Designing a nanobody against a Robiginitalea adhesin domain-containing protein

The target, possibly one domain of the full protein: MILLGGAGMPGALAQKRVVKTLLEPEIRDIAIDGSQCFAISLETARTDRVTVEASMEGEYQSEVVVQTENAGSTLMIRTGFTPGFDYPNDKLGAHKVLSVRLRVVLPEGQRVRLSAGRCQVEASGSYELLDVHIESGGCRMDHRATTTRVQTFSAPITARIEEGDVSAESRHGKVRVDPIPGGDPSYELKSHLGDIRVHAGR

The starting nanobody: EVQLVESGGGLVQAGGSLRLSCAASGSISRVLGMRWYRQAPGKQRELVASITSFGTTYYVDSVKGRFTISRDNAENTLYLQMNSLKPEDTAVYYCWDRYLGSIIKDYWGQGTQVTVSS

Structure prediction before any mutation:
């Protein structure tokens, strides 16, 4: 893990944190805790390393860090704070809400599980499993995977799918799925309130 | 389609050496690299060593310093040089490769037996 501390506070433009780590072959799953994130982009590349970039909107007095750790065969990715960090109050005494943008670049073909709250998620690249659970915001899925699972409460799900077995259900939202050629990939898209839109691939 | 064929196994006394080969034919590994696994009787198959397309190697602790993974750039052939063999290295050794297509698909060889006598 590489901790990038700023010297002073050169505005929001200097708050990007970058961690790059080798993905060991014994890791079978990558878990991303996006609970403090308003935006997450996932992508894959021809690499043997995981890159996590975190930046913040606004200029809050926080020491946000990216943490990666192995828990058995799972690589855990989350945000946290420098030890000893105290939350500042603003001039009105209100506690400021921290909001993180996360960009994750992974080796191709991984099993990935992402959980977040109010977040815009975008995914591209190639995975063995992509399992996304968010409450609100949105999901834009433009990836390939053997298995895809997306579950939201109110976030709409938009997906571009080239082939596969697609199951899309929303309890109260509209569901529109273009004709998709059959194939081995499996997609399960579920929402309670969100609309689901699936477009055919190129 | 990918075919993986291991060779080079056999019976060897403790302290001895063997060199395993894995020849890949057909469509081959793209980005994930290749690996050696082994399975002793009654045990789960375990990773032994891996080499990525970028040359990065990995070894499980029990074989570090004794085993060397390598590949031939010209021939799509993976090697495992096994030195200072111990009875606990006795296993069927498997070559593994992963294909990146519309889905992720693993390819295994049929295995080669390594037996280390004390």
């Amino acid at each position: 893990m590489i901790l990038l501390g700023g010297a002073g506070m050169p505005g929001a433009l200097a708050q990007k944190r970058v961690v790059k780590t080798l993905l060991e072959p014994e890791i079978r799953d990558i878990a991303i805790d996006g609970s403090q994130c308003f935006a997450i982009s996932l992508e894959t590349a021809r690499t043997d390393r995981v890159t996590v970039e975190a930046s913040m909107e606004g200029e809050y007095q926080s020491e946000v860090v990216v943490q990666t750790e192995n828990a058995g065969s799972t690589l855990m990715i989350r945000t946290g704070f420098t030890p000893g960090f105290d939350y500042p109050n603003d001039k009105l005494g209100a506690h400021k809400v921290l909001s993180v943008r996360l960009r994750v670049v992974l080796p191709e073909g991984q099993r990935v599980r992402l959980s977040a709250g109010r977040c815009q998620v975008e995914a591209s690249g190639s995975y063995e499993l992509l399992d996304v659970h968010i409450e609100s915001g949105g999901c834009r899925m433009d990836h390939r995977a053997t298995t895809t699972r997306v579950q939201t409460f109110s976030a709409p799900i938009t997906a571009r799918i080239e082939e596969g077995d697609v199951s899309a259900e929303s309890r109260h939202g509209k569901v529109r799925v273009d004709p998709i050629p059959g194939g081995d990939p499996s997609y399960e898209l579920k929402s309670h309130l969100g609309d689901i839109r699936v477009h055919a691939g190129r | 389609e990918v075919q993986l064929v291991e060779s080079g196994g056999g019976l060897v006394q403790a302290g001895g050496s063997l060199r395993l080969s894995c020849a890949a034919s057909g469509s081959i590994s793209r980005v994930l690299g290749m690996r050696w696994y082994r399975q002793a009787p009654g045990k789960q198959r375990e990773l032994v060593a891996s080499i990525t397309s970028f040359g990065t190697t990995y070894y499980v602790d029990s074989v570090k310093g004794r085993f060397t993974i390598s590949r031939d750039n010209a021939e799509n052939t993976l090697y495992l040089q096994m030195n200072s063999l111990k009875p606990e290295d006795t296993a069927v050794y498997y070559c593994w490769d992963r294909y990146l297509g519309s889905i992720i698909k693993d390819y295994w060889g049929q295995g080669t037996q390594v037996t280390v006598s004390s």

The site consists mostly of target loops. The nanobody's CDR2 lies against target Pro25, Glu26 and Arg46 through Asp48, CDR1 reaches target Pro25 and Glu108, and CDR3 covers a patch around target Gly109, Glu128 and Thr146. Numbering runs sequentially along each chain, not by an antibody scheme, and every mutated residue is the nanobody's. All structures and effects on binding are computed, with no experimental test.

Nanobody Val31 and Leu100 rest on target Glu108, Thr56 touches target Leu22 and Asp48, and Arg98 bonds to target Gly109 and Glu128. What are valine 31 to alanine, threonine 56 to serine, arginine 98 to proline and leucine 100 to lysine likely to do to binding?

Prediction: Likely diminish it. No reliable pose emerges. Proline cannot keep the salt bridge to target Glu128, but any of the mutations could be responsible.

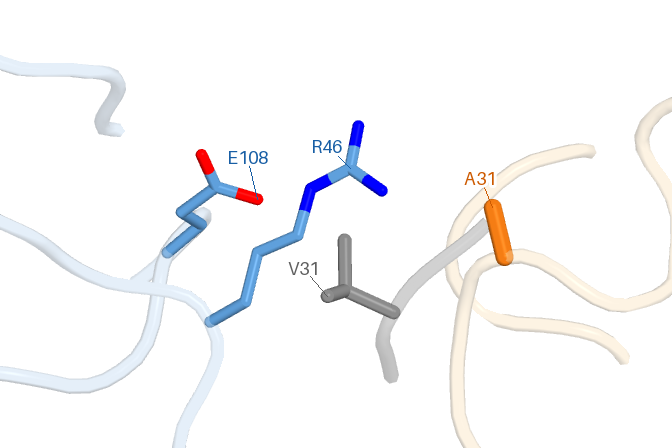
Valine 31 to alanine is overlaid on the earlier pose near target Arg46 and Glu108, with the old side chain gray, the new orange and the target blue. The close-ups each come from a single predicted structure, whose polar contacts are dashed; the text follows the consensus of the predictions, so the two can differ.

Nanobody Ser50 touches target Pro25, while Ile104 lies against target Gly109 and Glu128. Would serine 50 to valine with isoleucine 104 to arginine make a stronger or a weaker candidate?

Prediction: Weaker, it seems. Its placement is uncertain, and the two effects cannot be separated.

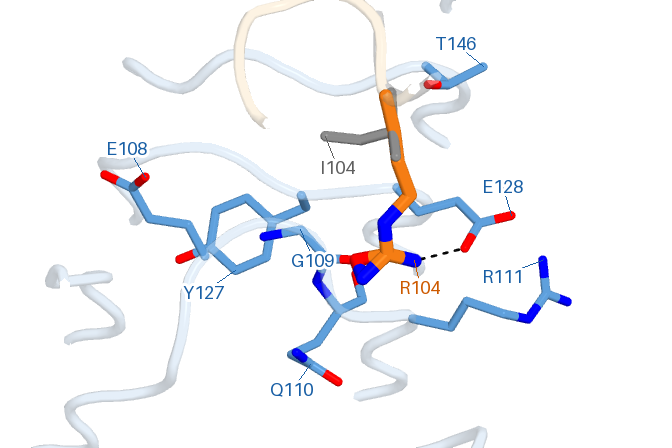
Isoleucine 104 to arginine, near target Gly109, Glu128 and Thr146.

Nanobody Thr52 hydrogen-bonds to target Asp48. Is threonine 52 to asparagine an upgrade over the running best, still the starting design?

Prediction: No, it's a sideways move, and is not kept. The nanobody docks differently, with Asn52 grazing target Ser35 and Gln36, so this says little about the original contact.

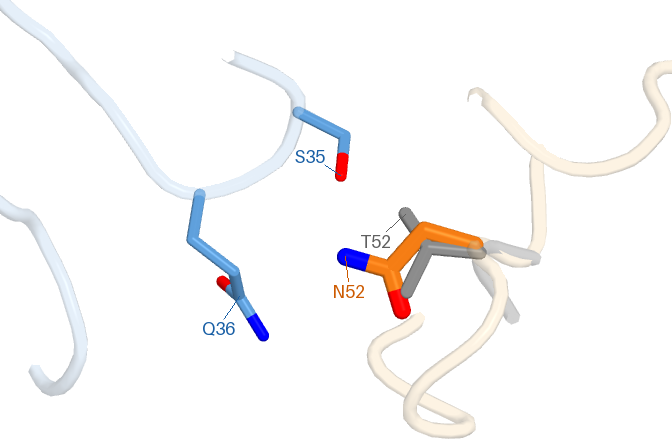
Threonine 52 to asparagine, near target Ser35 and Gln36, with the old nanobody overlaid on the new pose.

Nanobody Leu100 leans on target Glu108. What's leucine 100 to isoleucine likely to do to binding?

Prediction: Likely enhance it, making this the running best. Ile100 touches the same target residue, so contacts don't explain the gain. Branching nearer the backbone may steady CDR3.

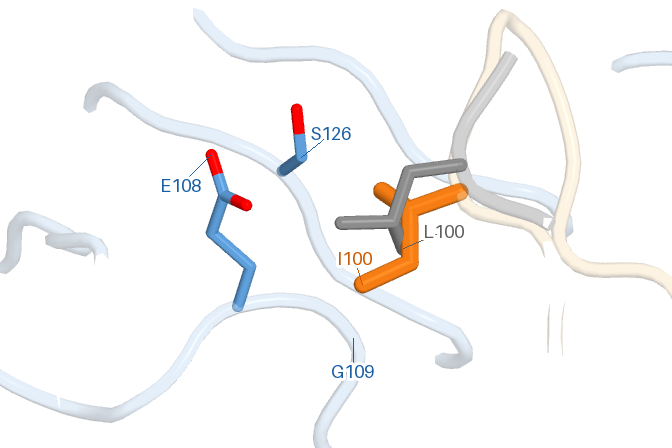
Leucine 100 to isoleucine, near target Glu108, Gly109 and Ser126.

Nanobody Ile104 nestles against target Gly109, Tyr127 and Glu128, its backbone hydrogen-bonded to target Thr146. Would isoleucine 104 to lysine make a stronger or a weaker candidate?

Prediction: Much weaker, it seems, with no dependable pose. Despite the nearby acid, this spot probably suits compact hydrophobic packing better than a flexible, charged chain.

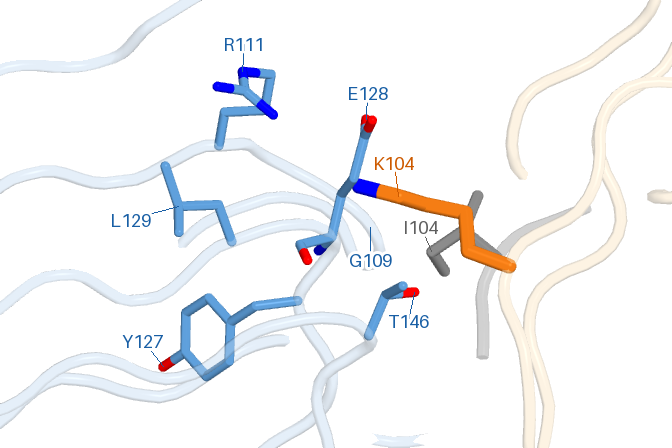
Isoleucine 104 to lysine, overlaid on the earlier pose near target Gly109, Tyr127 and Glu128.

Nanobody Phe54 covers target Arg46, Thr47 and Asp48, while nanobody Asp106 has no consistent partner. Is phenylalanine 54 to tyrosine with aspartate 106 to asparagine an upgrade?

Prediction: No, it's a large downgrade. The complex is too uncertain to show why.

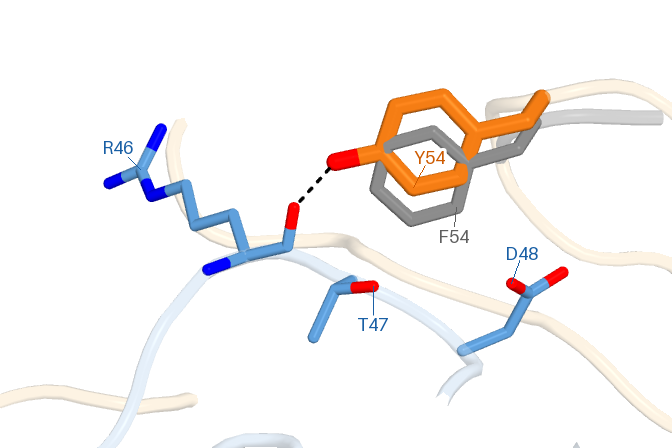
Phenylalanine 54 to tyrosine, near target Arg46, Thr47 and Asp48.

What's aspartate 106 to asparagine alone, at that noncontacting CDR3 position, likely to do to binding?

Prediction: Likely diminish it. Nanobody Asn106 finds no lasting partner either, leaving the decline unexplained.

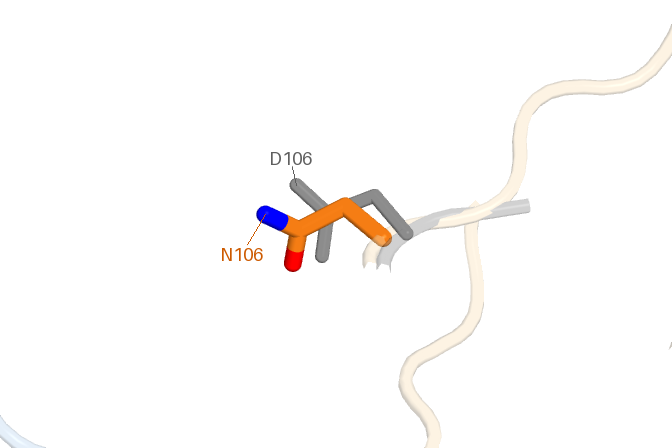
Aspartate 106 to asparagine, with no target residue close enough to draw.

Nanobody Leu32 grazes target Glu108 and Gln110, Ser50 meets target Pro25, Phe54 covers target Arg46 through Asp48, and Ile100 touches target Glu108. Would leucine 32 to isoleucine, serine 50 to arginine, phenylalanine 54 to methionine and isoleucine 100 to proline make a stronger or a weaker candidate?

Prediction: Much weaker, it seems, and it cannot be placed reliably. The lost ring, bulky arginine or restrictive proline could each contribute.

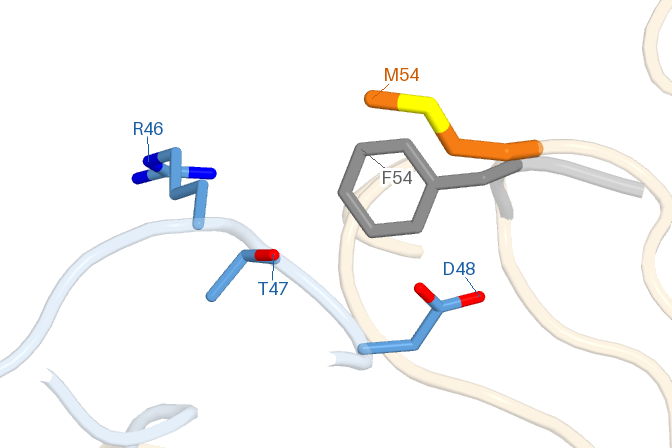
Phenylalanine 54 to methionine, overlaid on the earlier pose near target Arg46 through Asp48.

Is phenylalanine 54 to tyrosine alone, changing the ring over target Arg46 through Asp48, an upgrade?

Prediction: No, it's a large downgrade. Nanobody Tyr54 hydrogen-bonds to the backbone of target Arg46 but loses the packing. In this setting, satisfying the hydroxyl may displace the ring.

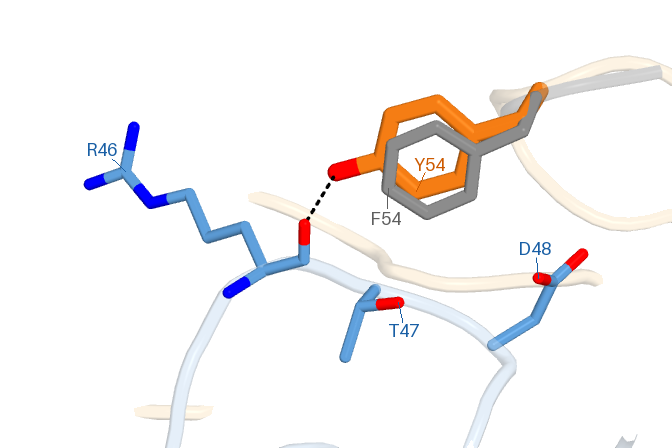
Phenylalanine 54 to tyrosine, beside target Arg46, Thr47 and Asp48.

Nanobody Gly33 and Tyr99 lack steady contacts, Phe54 covers the target's Arg46 loop, and Arg98 pairs with target Glu128. What are glycine 33 to methionine, phenylalanine 54 to tyrosine, arginine 98 to lysine and tyrosine 99 to arginine likely to do to binding?

Prediction: Likely enhance it greatly, and all four enter the running best. Nanobody Met33 settles on target Pro25, Tyr54 retains the ring's packing, Lys98 keeps the salt bridge and bonds to the backbone of target Gly109, and Arg99 has no regular partner.

Target Glu108 gains a salt bridge from nanobody Arg30 and packing from nanobody Leu32. Target Pro25 now presses against nanobody Thr52 in place of Arg35, Leu47 and Ser50. This reseating may be why tyrosine is tolerated here, though no single mutation can take the credit.

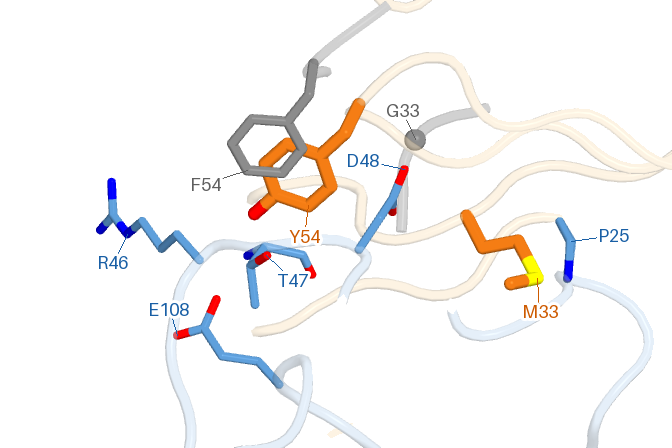
Phenylalanine 54 to tyrosine and glycine 33 to methionine, with target Pro25, Arg46 through Asp48 and Glu108.

Nanobody Thr56 touches target Leu22 and Pro25 and hydrogen-bonds to target Asp48, while Tyr58 covers target Pro25 and Glu26. Would threonine 56 to isoleucine with tyrosine 58 to histidine make a stronger or a weaker candidate?

Prediction: Weaker, it seems. Both keep their packing, and His58 bonds to target Glu26, but Ile56 meets target Asp48 without a hydroxyl. Nanobody Thr52 also releases that aspartate, and nanobody Leu32 leaves target Glu108. Covering an acid while removing its polar partners may be costly.

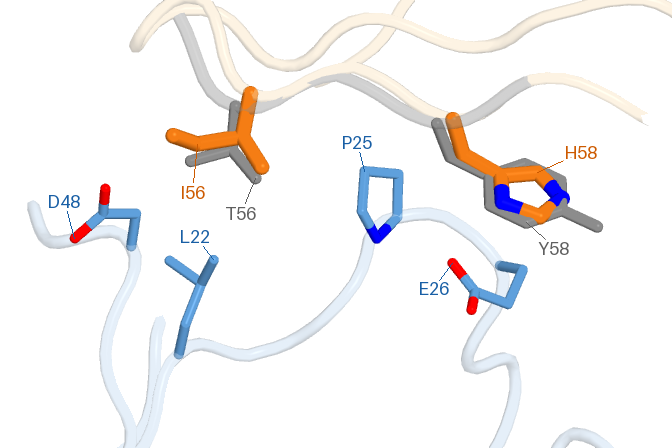
Threonine 56 to isoleucine and tyrosine 58 to histidine, with target Leu22, Pro25, Glu26 and Asp48.

Nanobody Arg30 pairs with target Glu108, Arg35 bonds to the backbone of target Pro25, Tyr54 covers the target's Arg46 loop, and Ser102 skims target Glu163. Is combining arginine 30 to glycine, arginine 35 to threonine, tyrosine 54 to serine and serine 102 to leucine an upgrade?

Prediction: No, it's a large downgrade, without a trustworthy pose. Shortening three contacting side chains plausibly removes too much interface.

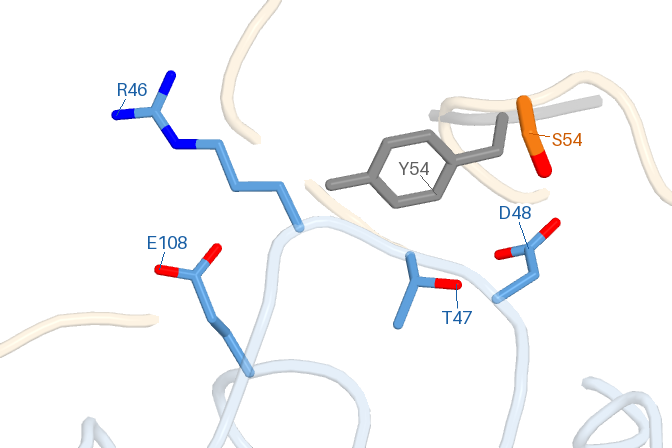
Tyrosine 54 to serine, overlaid on the earlier pose near target Arg46 through Asp48 and Glu108.

Nanobody Tyr54 and Tyr58 cover the target's Arg46 and Pro25 loops, Ser102 skims target Glu163, and Ile104 meets target Gly109 and Glu128. What are tyrosine 54 to threonine, tyrosine 58 to asparagine, serine 102 to lysine and isoleucine 104 to arginine likely to do to binding?

Prediction: Likely diminish it sharply. No clear docking results. Losing two rings and again charging position 104 are both plausible causes.

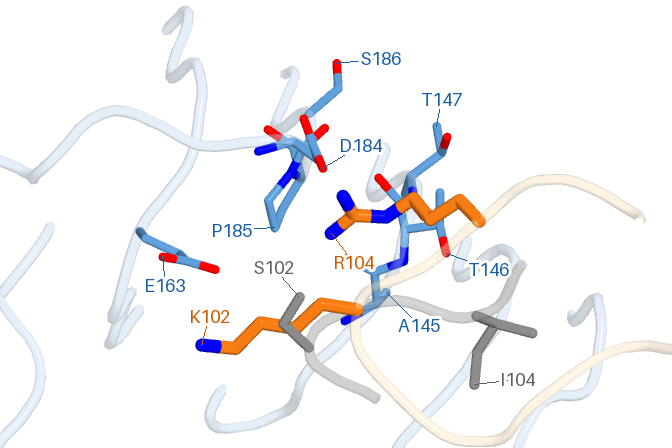
Isoleucine 104 to arginine and serine 102 to lysine, overlaid on the earlier pose near target Thr146, Glu163 and Asp184.

Nanobody Thr52 touches target Pro25 and Asp48, hydrogen-bonding to the latter. Would threonine 52 to lysine make a stronger or a weaker candidate?

Prediction: Much weaker, it seems. Lys52 keeps the packing but bonds to the backbone of target Leu23 instead, forming no salt bridge. A long, charged chain may fit poorly here.

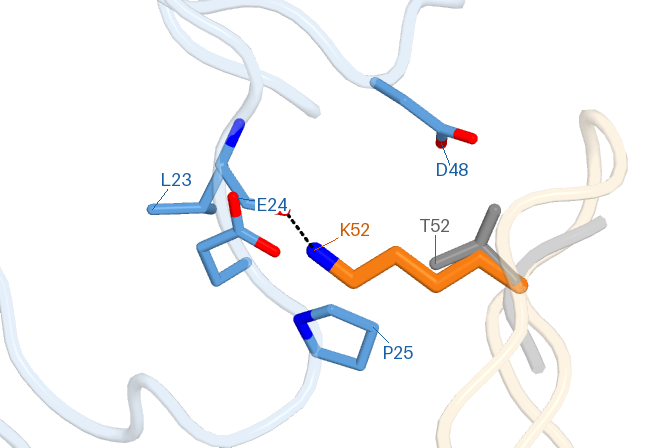
Threonine 52 to lysine, near target Leu23, Pro25 and Asp48.

Nanobody Ser102 only brushes target Glu163. Is serine 102 to arginine an upgrade?

Prediction: No, it's a sideways move, and is dropped. Arg102 forms salt bridges with target Glu163 and Asp184, but shedding water and immobilizing a long chain may cancel the benefit.

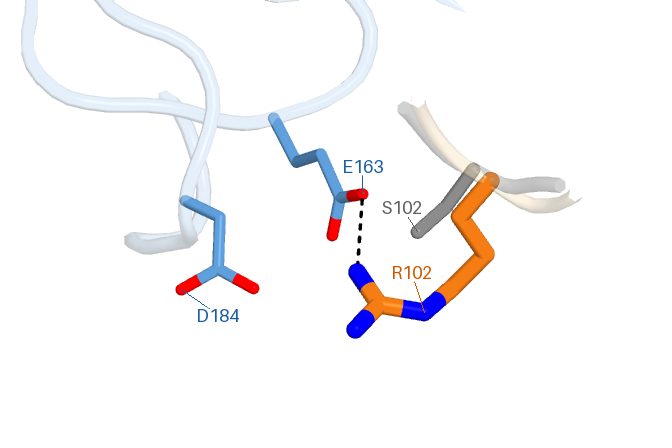
Serine 102 to arginine, near target Glu163 and Asp184.

Neither nanobody Met34 nor Asp106 consistently touches the target. What are methionine 34 to glutamine and aspartate 106 to asparagine likely to do to binding?

Prediction: Likely enhance it, and both join the running best. Gln34 makes no steady contact, but Asn106 hydrogen-bonds to target Glu128. Nanobody Ile104 regains target Tyr127, and nanobody Lys105 pairs with target Asp184. In CDR2, Tyr54 trades packing on target Arg46 for a bond to its backbone, and Thr52 releases target Asp48.

Removing a negative charge near target Glu128 may help. Since that mutation alone fares worse in an earlier design, any benefit probably depends on Gln34 or the reseated interface.

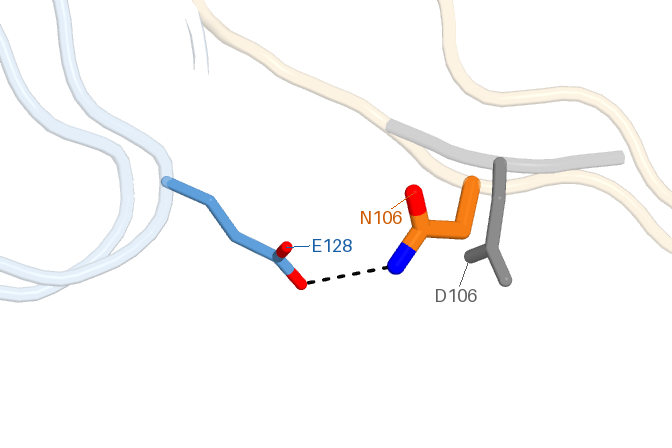
Aspartate 106 to asparagine, near target Glu128.

Nanobody Arg30 and Lys105 pair with target Glu108 and Asp184 respectively, Tyr54 holds the target's Arg46 loop, and Ile104 meets target Gly109, Tyr127 and Glu128. Would arginine 30 to valine, tyrosine 54 to lysine, isoleucine 104 to histidine and lysine 105 to tyrosine make a stronger or a weaker candidate?

Prediction: Much weaker, it seems, with no convincing pose. Lost salt bridges and disturbed packing may share the blame.

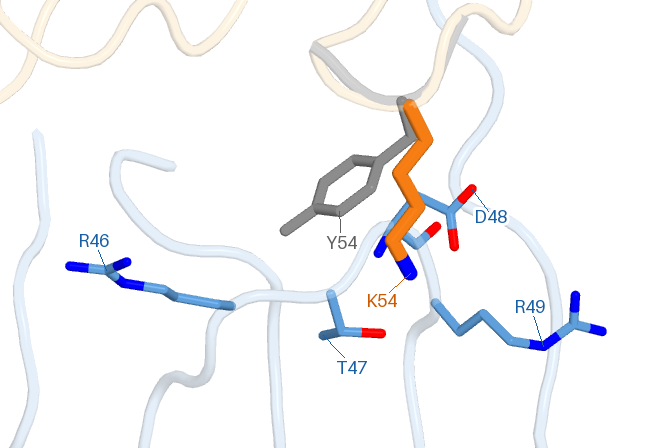
Tyrosine 54 to lysine, overlaid on the earlier pose near target Arg46 through Arg49.

The overall best design: EVQLVESGGGLVQAGGSLRLSCAASGSISRVLMQRWYRQAPGKQRELVASITSYGTTYYVDSVKGRFTISRDNAENTLYLQMNSLKPEDTAVYYCWDKRIGSIIKNYWGQGTQVTVSS

It carries Met33, Gln34, Tyr54, Lys98, Arg99, Ile100 and Asn106. Its interface is confidently modeled, and it is predicted to bind far better than the start.

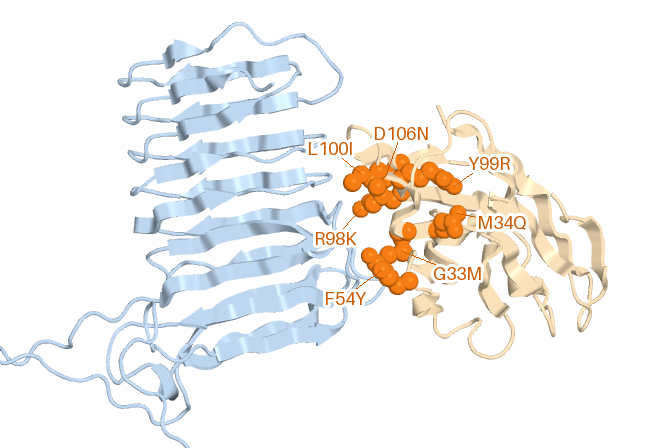
The final complex, with the target pale blue, the nanobody pale orange and the mutated side chains as orange spheres.

What does this target want from a binder? The predictions favor close packing on its loops: nanobody Met33, a compact Thr52 and Tyr58 around target Pro25, an aromatic ring at 54 against target Thr47 and Asp48, and isoleucines at 100 and 104 against target Glu108 and the Gly109 and Glu128 patch. The favored design also offers nanobody Arg30, Lys98, Lys105 and Asn106 to the target's acids, though their separate contributions are unknown.

The predictions argue against lysine at nanobody position 52, positive charge at 104 and, from combined mutations only, losing the ring at 54. Extra salt bridges from 102 bring no expected gain. Nanobody Tyr54 and Asn106 are favored only alongside their accompanying mutations, so they are best carried with them.